Reading a nanobody interface on RsfS

A tryptophan on a strand of RsfS, the ribosomal silencing factor from Verrucomicrobiota, lay within the site considered here, among helices and loops bearing both hydrophobic and charged side chains. The binder was a nanobody of 114 residues, numbered sequentially rather than by an antibody convention. All structures and binding effects came from computation, not measurement.

Target sequence: MSTKTKAELKGEELLAICCKTLDDAKAENIVALDVRGVSSITNYLVLASALAEPHLRALRRDLDKALKDHKVKILGVDEGDFSGWAVVDAFDVMIHLFSPETRDTYKLEALWKDGVSVDVEKLLGA

Starting nanobody: QVQLVESGGGLVQVGGSLRLSCVVSGSYSDISPIGWYRQAPGKRREMVADITIDGSLVYAGSVKGRFTISRDNAKKTSYLQMNNVKPEDTGVYYCRLVIYKFYWGQGTQVTVSS

Computed backbone of the complex, before any changes:
Amino acid sequence: MSTKTKAELKGEELLAICCKTLDDAKAENIVALDVRGVSSITNYLVLASALAEPHLRALRRDLDKALKDHKVKILGVDEGDFSGWAVVDAFDVMIHLFSPETRDTYKLEALWKDGVSVDVEKLLGA
Amino acid sequence: QVQLVESGGGLVQVGGSLRLSCVVSGSYSDISPIGWYRQAPGKRREMVADITIDGSLVYAGSVKGRFTISRDNAKKTSYLQMNNVKPEDTGVYYCRLVIYKFYWGQGTQVTVSS
């Protein structure tokens, strides 16, 4: 019998919804990291690139809608406001959306050595 | 379980210097450096200085050359050295975790007087 956890969507199920939403909206270079062994703040990080600022805003809106449709509480949204870096905090999963320039500047991919990479293609059921 | 506490704010004369500190307490991940934001009255919070994962420094154009961010990992502390302050630097200064952008301190007031 399913538990309350499925009603609240957590873990890899929430991660898959976030990654699928981004993939459907043509985000590039989607990376998912399991950070439970290295972070006390969130369980998963998702990094994705937008093609341009309007696309970044569209990705953020698509994530917001998908999370609300699945009744996932959004703890916070950093809209990015032309900085090239927006964040959606869904508690169990934190999603970072970047312009390519800002992604290169902050280099969050370095977290791969400290976190466990999640196979996004497998998550999407490709 | 993570708290960030800013200190060192206060009144400073135009052209003067001030050093802000931010201490992280509770459980702390080594993968998130600490950055600095500020908010002037009636304005949005803006980035002042960040440290990237690889240790590179990022500054807002308005403070570049005047402010320096640094850290002491043993003390779980970030510092913002403010030199040659201007009236535009007046505001509440917040630290936050760079990777986990929603975790903020309560802020410390900096007031630049002529």

Each design was made from the best one so far, called the baseline, and compared with it. Substitutions always refer to the nanobody.

The first design carried D50T in CDR2, where Asp50 hydrogen-bonded to and packed against the target's Tyr106. With D50T, predicted binding weakened. No reliable pose emerged, but threonine lacks the carboxylate that probably suited the tyrosine hydroxyl.

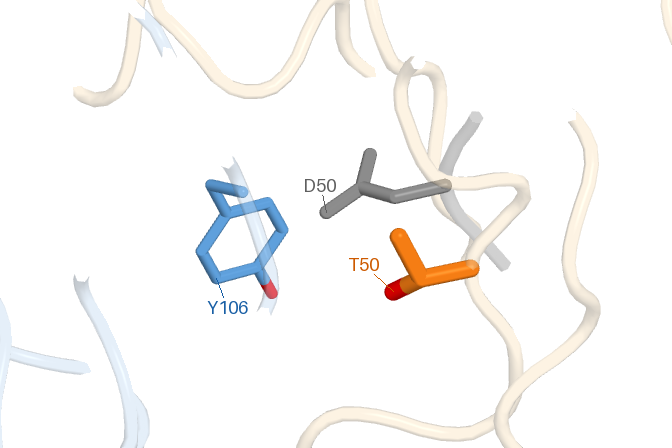
D50T beside Tyr106, with the old side chain gray, the new one orange and target residues blue. These views use one predicted model apiece and draw its polar contacts as dashes; the discussion ignores those that don't recur across predictions.

In I31V/Y100S, Ile31 of CDR1 had touched the target's Leu111, while Tyr100 of CDR3 had hydrogen-bonded to its Ser39 and rested on Ile41, Thr42 and Met94. The modeled complex was likely looser than the baseline. Its pose was uncertain, and although both substitutions removed packing surface, neither could be blamed alone.

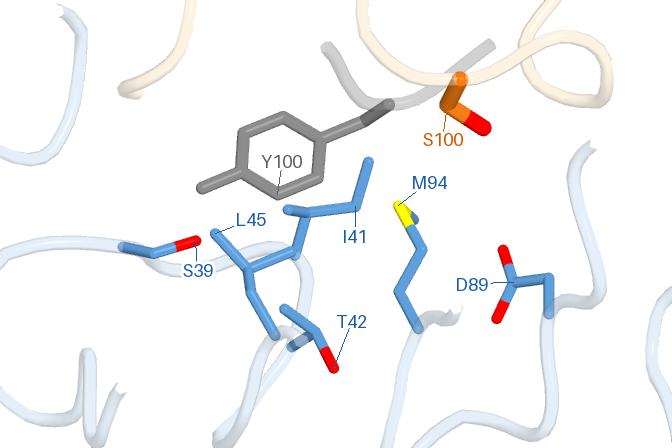
Y100S near the target's Ser39, Ile41, Thr42 and Met94.

F102E replaced a CDR3 ring that lay across the target's Gly76, Val77, Asp78, Val87 and Asp89. The computed verdict was worse binding. The model could not place the nanobody with confidence; a carboxylate near the target's aspartates would plausibly be repelled.

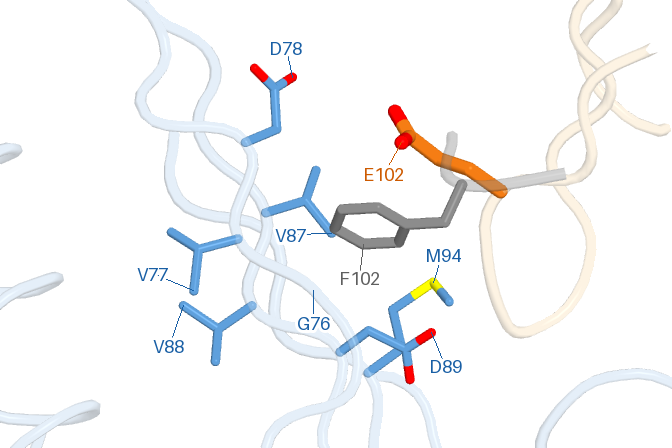
F102E overlaid on the baseline pose, near the target's Asp78, Val87 and Asp89.

T52Q changed a CDR2 threonine that leaned on the target's Tyr106. Modeling suggested that it loosened binding. No dependable contacts could be read, though a long polar side chain may have fitted the ring less well than a compact, branched one.

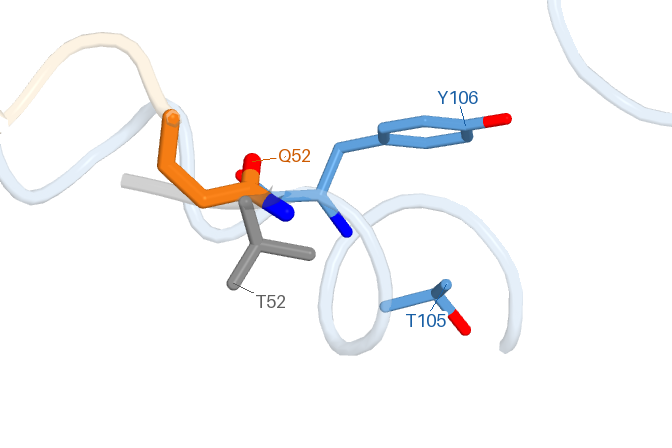
T52Q beside the target's Thr105 and Tyr106.

Y100K altered only the tyrosine that met the target's Ser39, Ile41, Thr42 and Met94. Taken on its own, it appeared to disfavor predicted binding. The pose was unresolved, but lysine is a poor hydrogen-bond partner for a site seeking an acceptor, as Ser39 may have been.

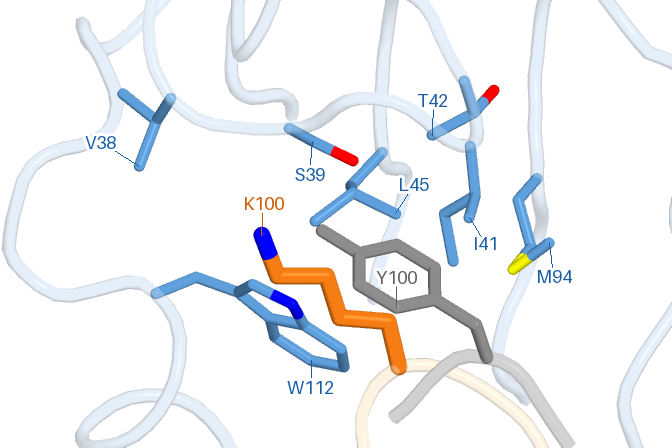
Y100K near the target's Ser39, Ile41 and Thr42.

Y103H changed a CDR3 tyrosine that packed against the target's Ile41. In summary, it was a predicted setback. No trustworthy pose was found; the smaller, more polar ring perhaps covered the isoleucine less well.

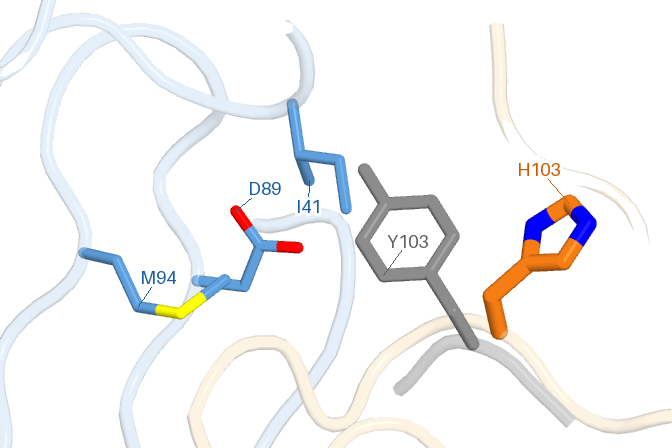
Y103H overlaid on the baseline pose, near the target's Ile41.

Y103R put a flexible cation at the same contact with the target's Ile41. With arginine there, binding was expected to weaken. The placement was again unreliable, but both results at this position fitted a preference for tyrosine's broad face against a hydrophobic partner.

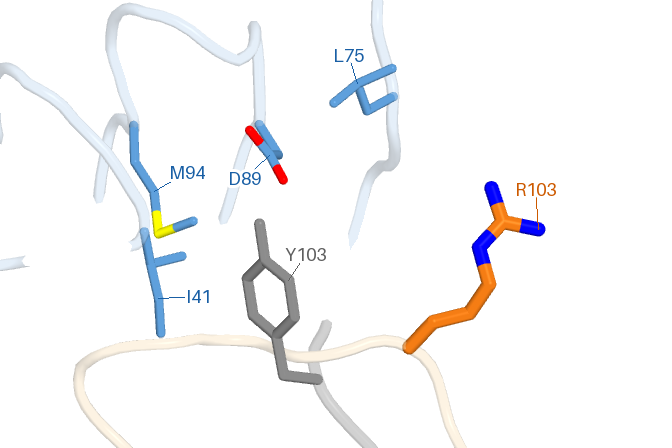
Y103R overlaid on the baseline pose, near the target's Ile41 and Leu75.

D50S returned to the aspartate that hydrogen-bonded to the target's Tyr106. The predicted complex was likely looser than the baseline. It had no well-defined pose, and a small hydroxyl, as with threonine, seemed a poor stand-in for a carboxylate.

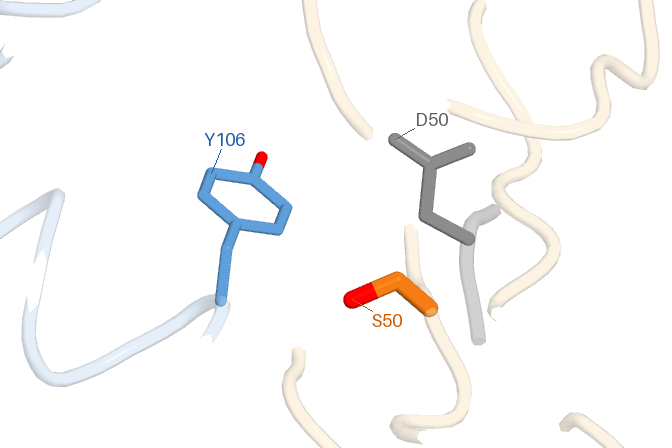
D50S beside the target's Tyr106.

D50Q offered the target's Tyr106 a longer amide in place of that aspartate. The verdict on modeled binding was that it worsened, and the pose remained in doubt. All three replacements could accept hydrogen bonds, so aspartate's charge or exact geometry probably mattered.

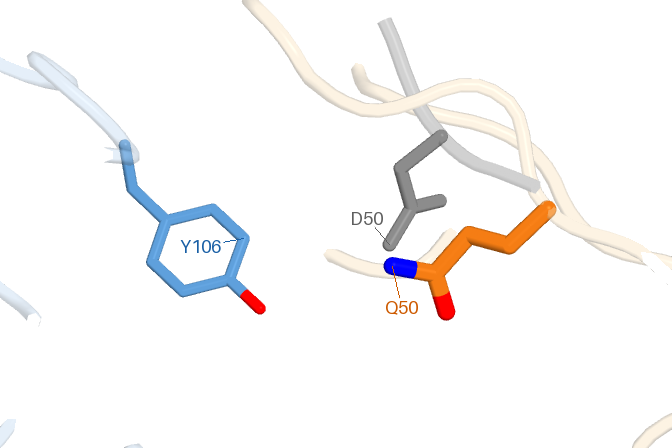
D50Q beside the target's Tyr106.

V58I enlarged a CDR2 valine that only grazed the target's Thr105 and Tyr106. The calculation suggested looser binding. Without a credible pose, the contacts offered no explanation.

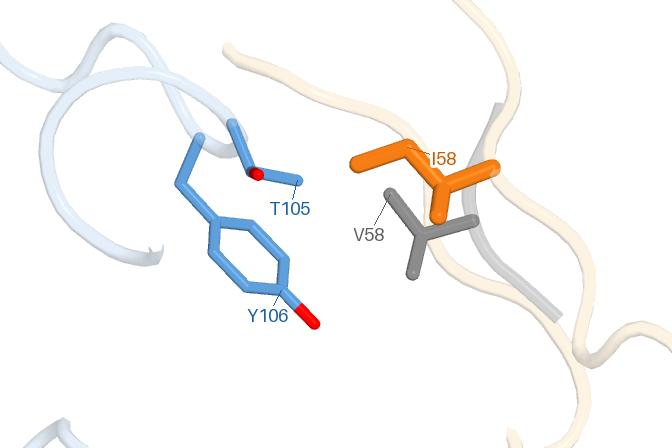
V58I near the target's Thr105 and Tyr106.

T52I/I99V paired two substitutions. Thr52 had rested on the target's Tyr106, while Ile99 of CDR3 had touched its Leu111 and formed a backbone hydrogen bond to its His96. Taken together, they appeared to favor predicted binding strongly, and this design became the baseline.

The pose shifted. Ile52 packed on the target's Thr105 and Tyr106, and the backbone of Val99 bonded to its Trp112. The nanobody's Pro33 and Ile53 reached the target's Leu108, while its Val98 left Tyr106 and its Tyr100 traded Met94 and the Ser39 hydrogen bond for contact with Val35. Better hydrophobic packing at 52 and less bulk at 99 may have allowed a closer fit, but their contributions could not be separated.

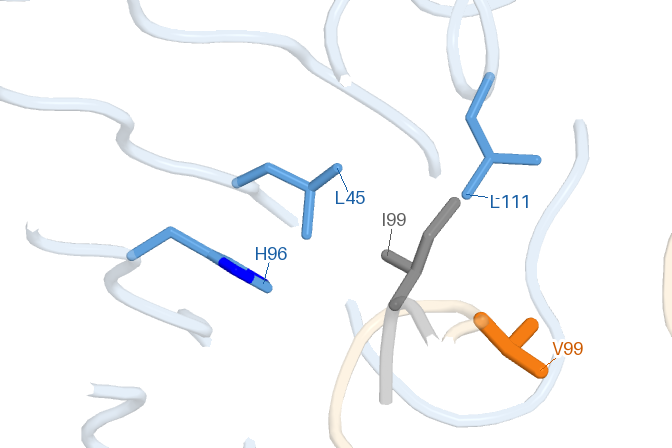
I99V near the target's Leu45, His96 and Leu111.

F102L changed a ring that now covered the target's Asp78, Gly80, Trp85 and Val87. This amounted to a large predicted setback, with no reliable pose. Leucine preserved hydrophobicity, so the size and flatness of phenylalanine probably counted too.

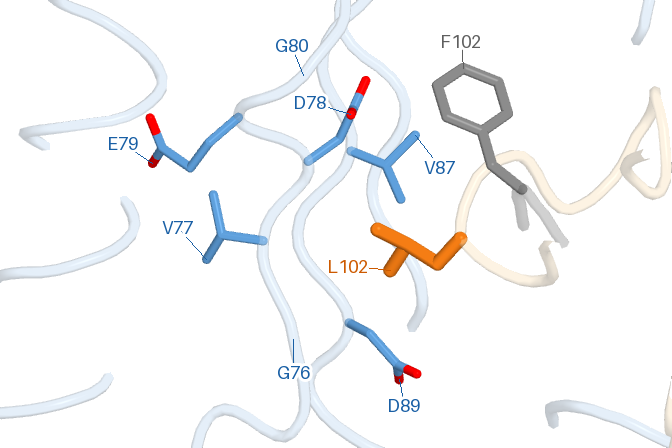
F102L near the target's Asp78, Gly80 and Val87.

In S32M/K101R, Ser32 of CDR1 had just brushed the target's Leu111, while Lys101 of CDR3 had packed on its Ile41 and Met94 and formed a salt bridge with Asp89. With this pair, computed binding weakened sharply. Met32 added no real contact, Arg101 kept the salt bridge but left Ile41, and the nanobody's Ile53 lost the target's Leu108. Retaining the charge apparently could not offset lost packing, though either substitution might have been responsible.

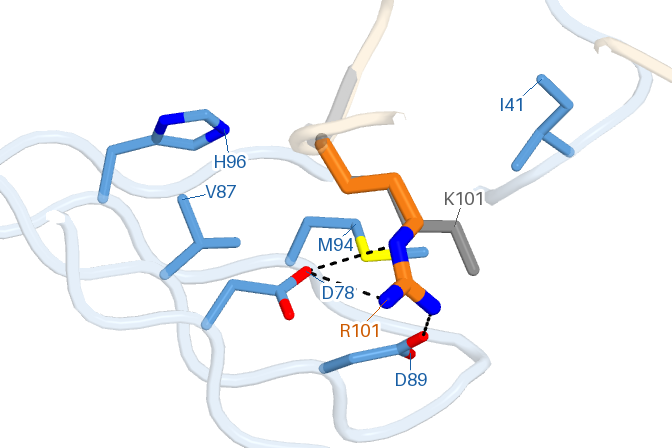
K101R near the target's Ile41, Asp89 and Met94.

Y28F removed the hydroxyl from a CDR1 tyrosine with no consistent target contact. The modeled complex was likely tighter than the baseline, and the substitution was carried forward. Phe28 made no lasting contact either, so the interface did not explain the gain.

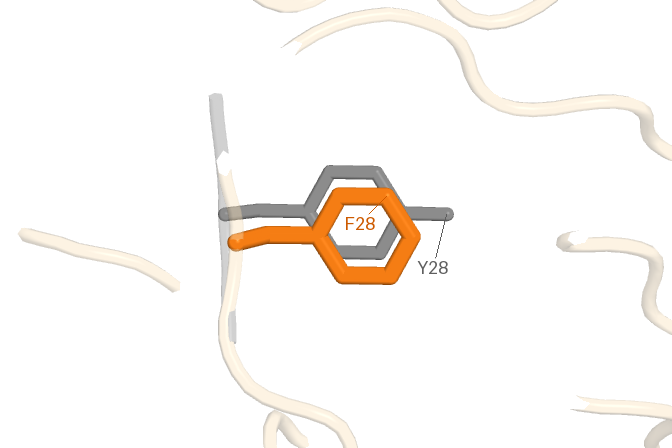
Y28F, with no target residue close enough to be drawn.

Y100E replaced a ring that now packed on the target's Val35, Ser39, Ile41, Leu45 and Trp112 and hydrogen-bonded to the backbone of its Val38. The predicted verdict was improved binding, and Glu100 joined the baseline.

The glutamate hydrogen-bonded to the target's Ser39, packed against Ser39, Ile41, Thr42, Leu45 and Trp112, and kept the position's backbone bond to His96. The nanobody's Ile53 gained contact with the target's Ala110 and its Val99 with Trp112, although its Pro33 left Leu108. Glutamate probably combined reach with a good acceptor, whereas serine was short and lysine a donor, though those two were tested before the pose shifted.

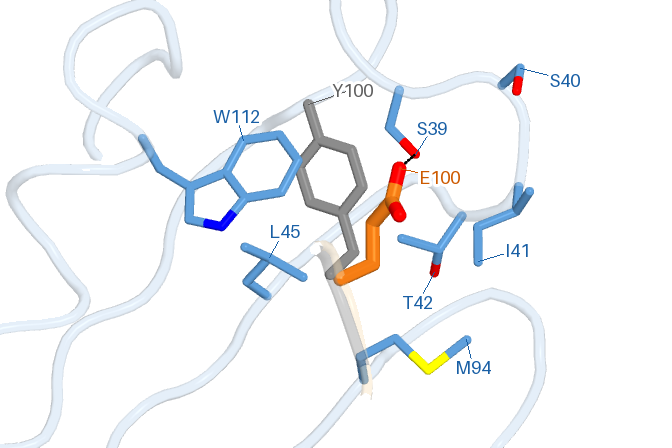
Y100E near the target's Ser39, Ile41, Leu45 and Trp112.

R96W/V99F introduced two rings into CDR3. Arg96 had lightly touched the target's Trp85 and Tyr106, and Val99 had packed against and backbone-bonded to its Trp112. The modeled complex suggested much looser binding. The nanobody's Trp96 packed on Trp85 and Tyr106, its Phe99 on Leu111 and Trp112, and its Val98 on Leu108. However, the backbone bond at 99 disappeared, as did a hydrogen bond from framework Arg45 to the target's Gly80 backbone. The combined bulk may have pushed these partners apart.

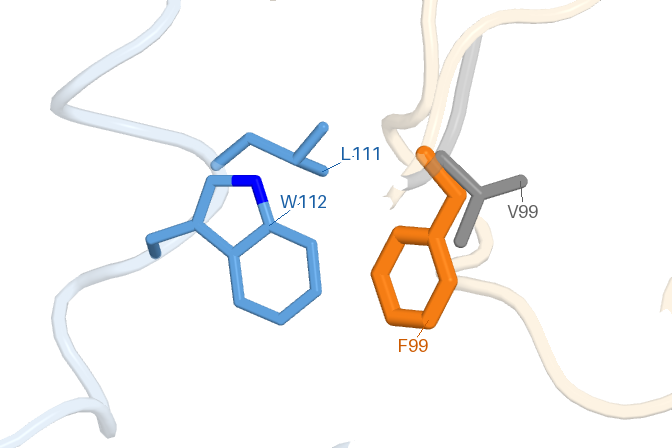
V99F beside the target's Leu111 and Trp112.

I52Y enlarged the isoleucine lying on the target's Thr105 and Tyr106. Taken alone, it appeared to disfavor predicted binding heavily. Tyr52 touched the same residues, but framework Met47 lost its backbone hydrogen bond to the target's Asp81. As with glutamine, the position seemed ill suited to a longer side chain.

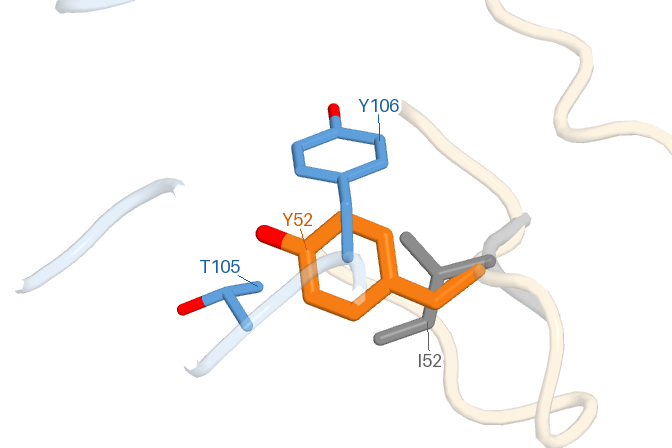
I52Y beside the target's Thr105 and Tyr106.

F102L was tried again, now alongside Phe28 and Glu100, with Phe102 still covering the target's Asp78, Gly80, Trp85 and Val87. The result was a predicted setback. Leu102 kept these contacts except Gly80, and the nanobody's Arg96 gained a hydrogen bond to the target's Tyr106. Yet its Arg45 and Met47 lost their bonds to Gly80 and Asp81, and its Ile53 left Leu108. The ring probably helped seat the neighboring framework.

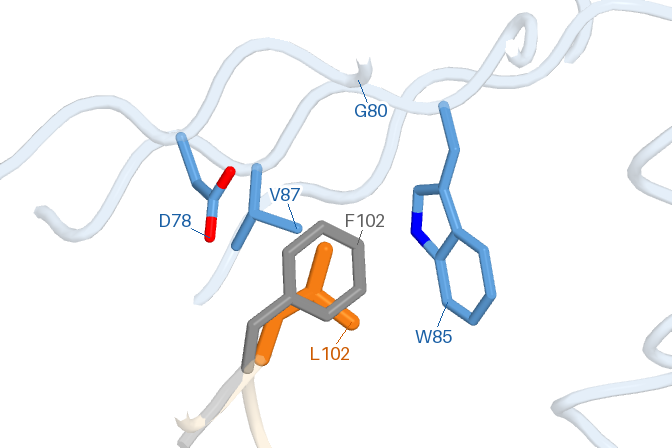
F102L near the target's Asp78, Gly80, Trp85 and Val87.

V98L lengthened a CDR3 valine that rested on the target's Trp85. With V98L, predicted binding weakened greatly. Leu98 reached the target's Leu108 and Leu111 as well as Trp85, while the nanobody's Ile53 lost contact with Ala110. The extra touches may have reflected crowding in a space already filled.

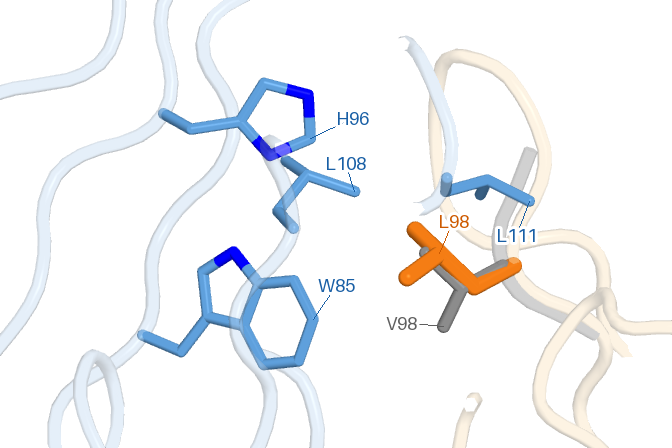
V98L among the target's Trp85, Leu108 and Leu111.

The best design overall carried Y28F/T52I/I99V/Y100E. It had a confidently modeled interface and was predicted to bind far better than the starting nanobody.

Final nanobody: QVQLVESGGGLVQVGGSLRLSCVVSGSFSDISPIGWYRQAPGKRREMVADIIIDGSLVYAGSVKGRFTISRDNAKKTSYLQMNNVKPEDTGVYYCRLVVEKFYWGQGTQVTVSS

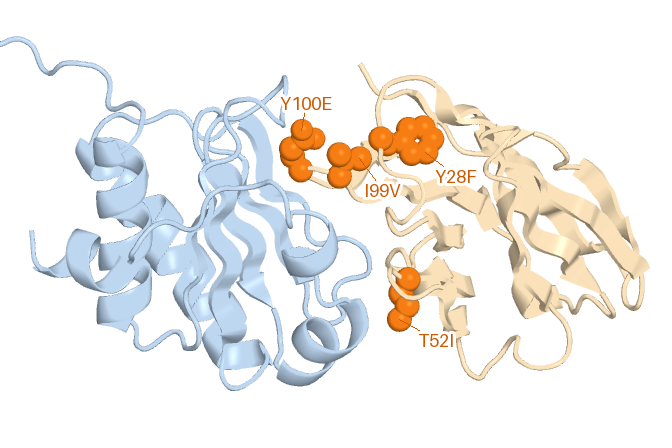
The final complex, with the target pale blue, the nanobody pale orange and side chains differing from the start as orange spheres.

On the target's helical face, the predictions favored a carboxylate at nanobody position 50 for Tyr106 and a compact, branched hydrophobe at 52, with Ile31 and Ile53 covering Leu111 and its surroundings. In CDR3 they favored small valines at 98 and 99 against the target's Trp85 and Trp112, glutamate at 100 for its Ser39, lysine at 101 for its Asp89, and phenylalanine at 102 over its Trp85 and Val87. Support for the choices at 99 and 101 came only from paired substitutions. Tyr103 was preferred in the early pose, and Phe28 helped for no visible reason.

The predictions argued against neutral replacements for Asp50, loss of the ring at 102, and extra bulk at 52, at 98, or at 96 and 99 together. They favored preserving the framework's hydrogen bonds from Arg45 and Met47 to the target's Gly80 and Asp81, since new hydrophobic contacts repeatedly failed to pay when existing contacts elsewhere were lost.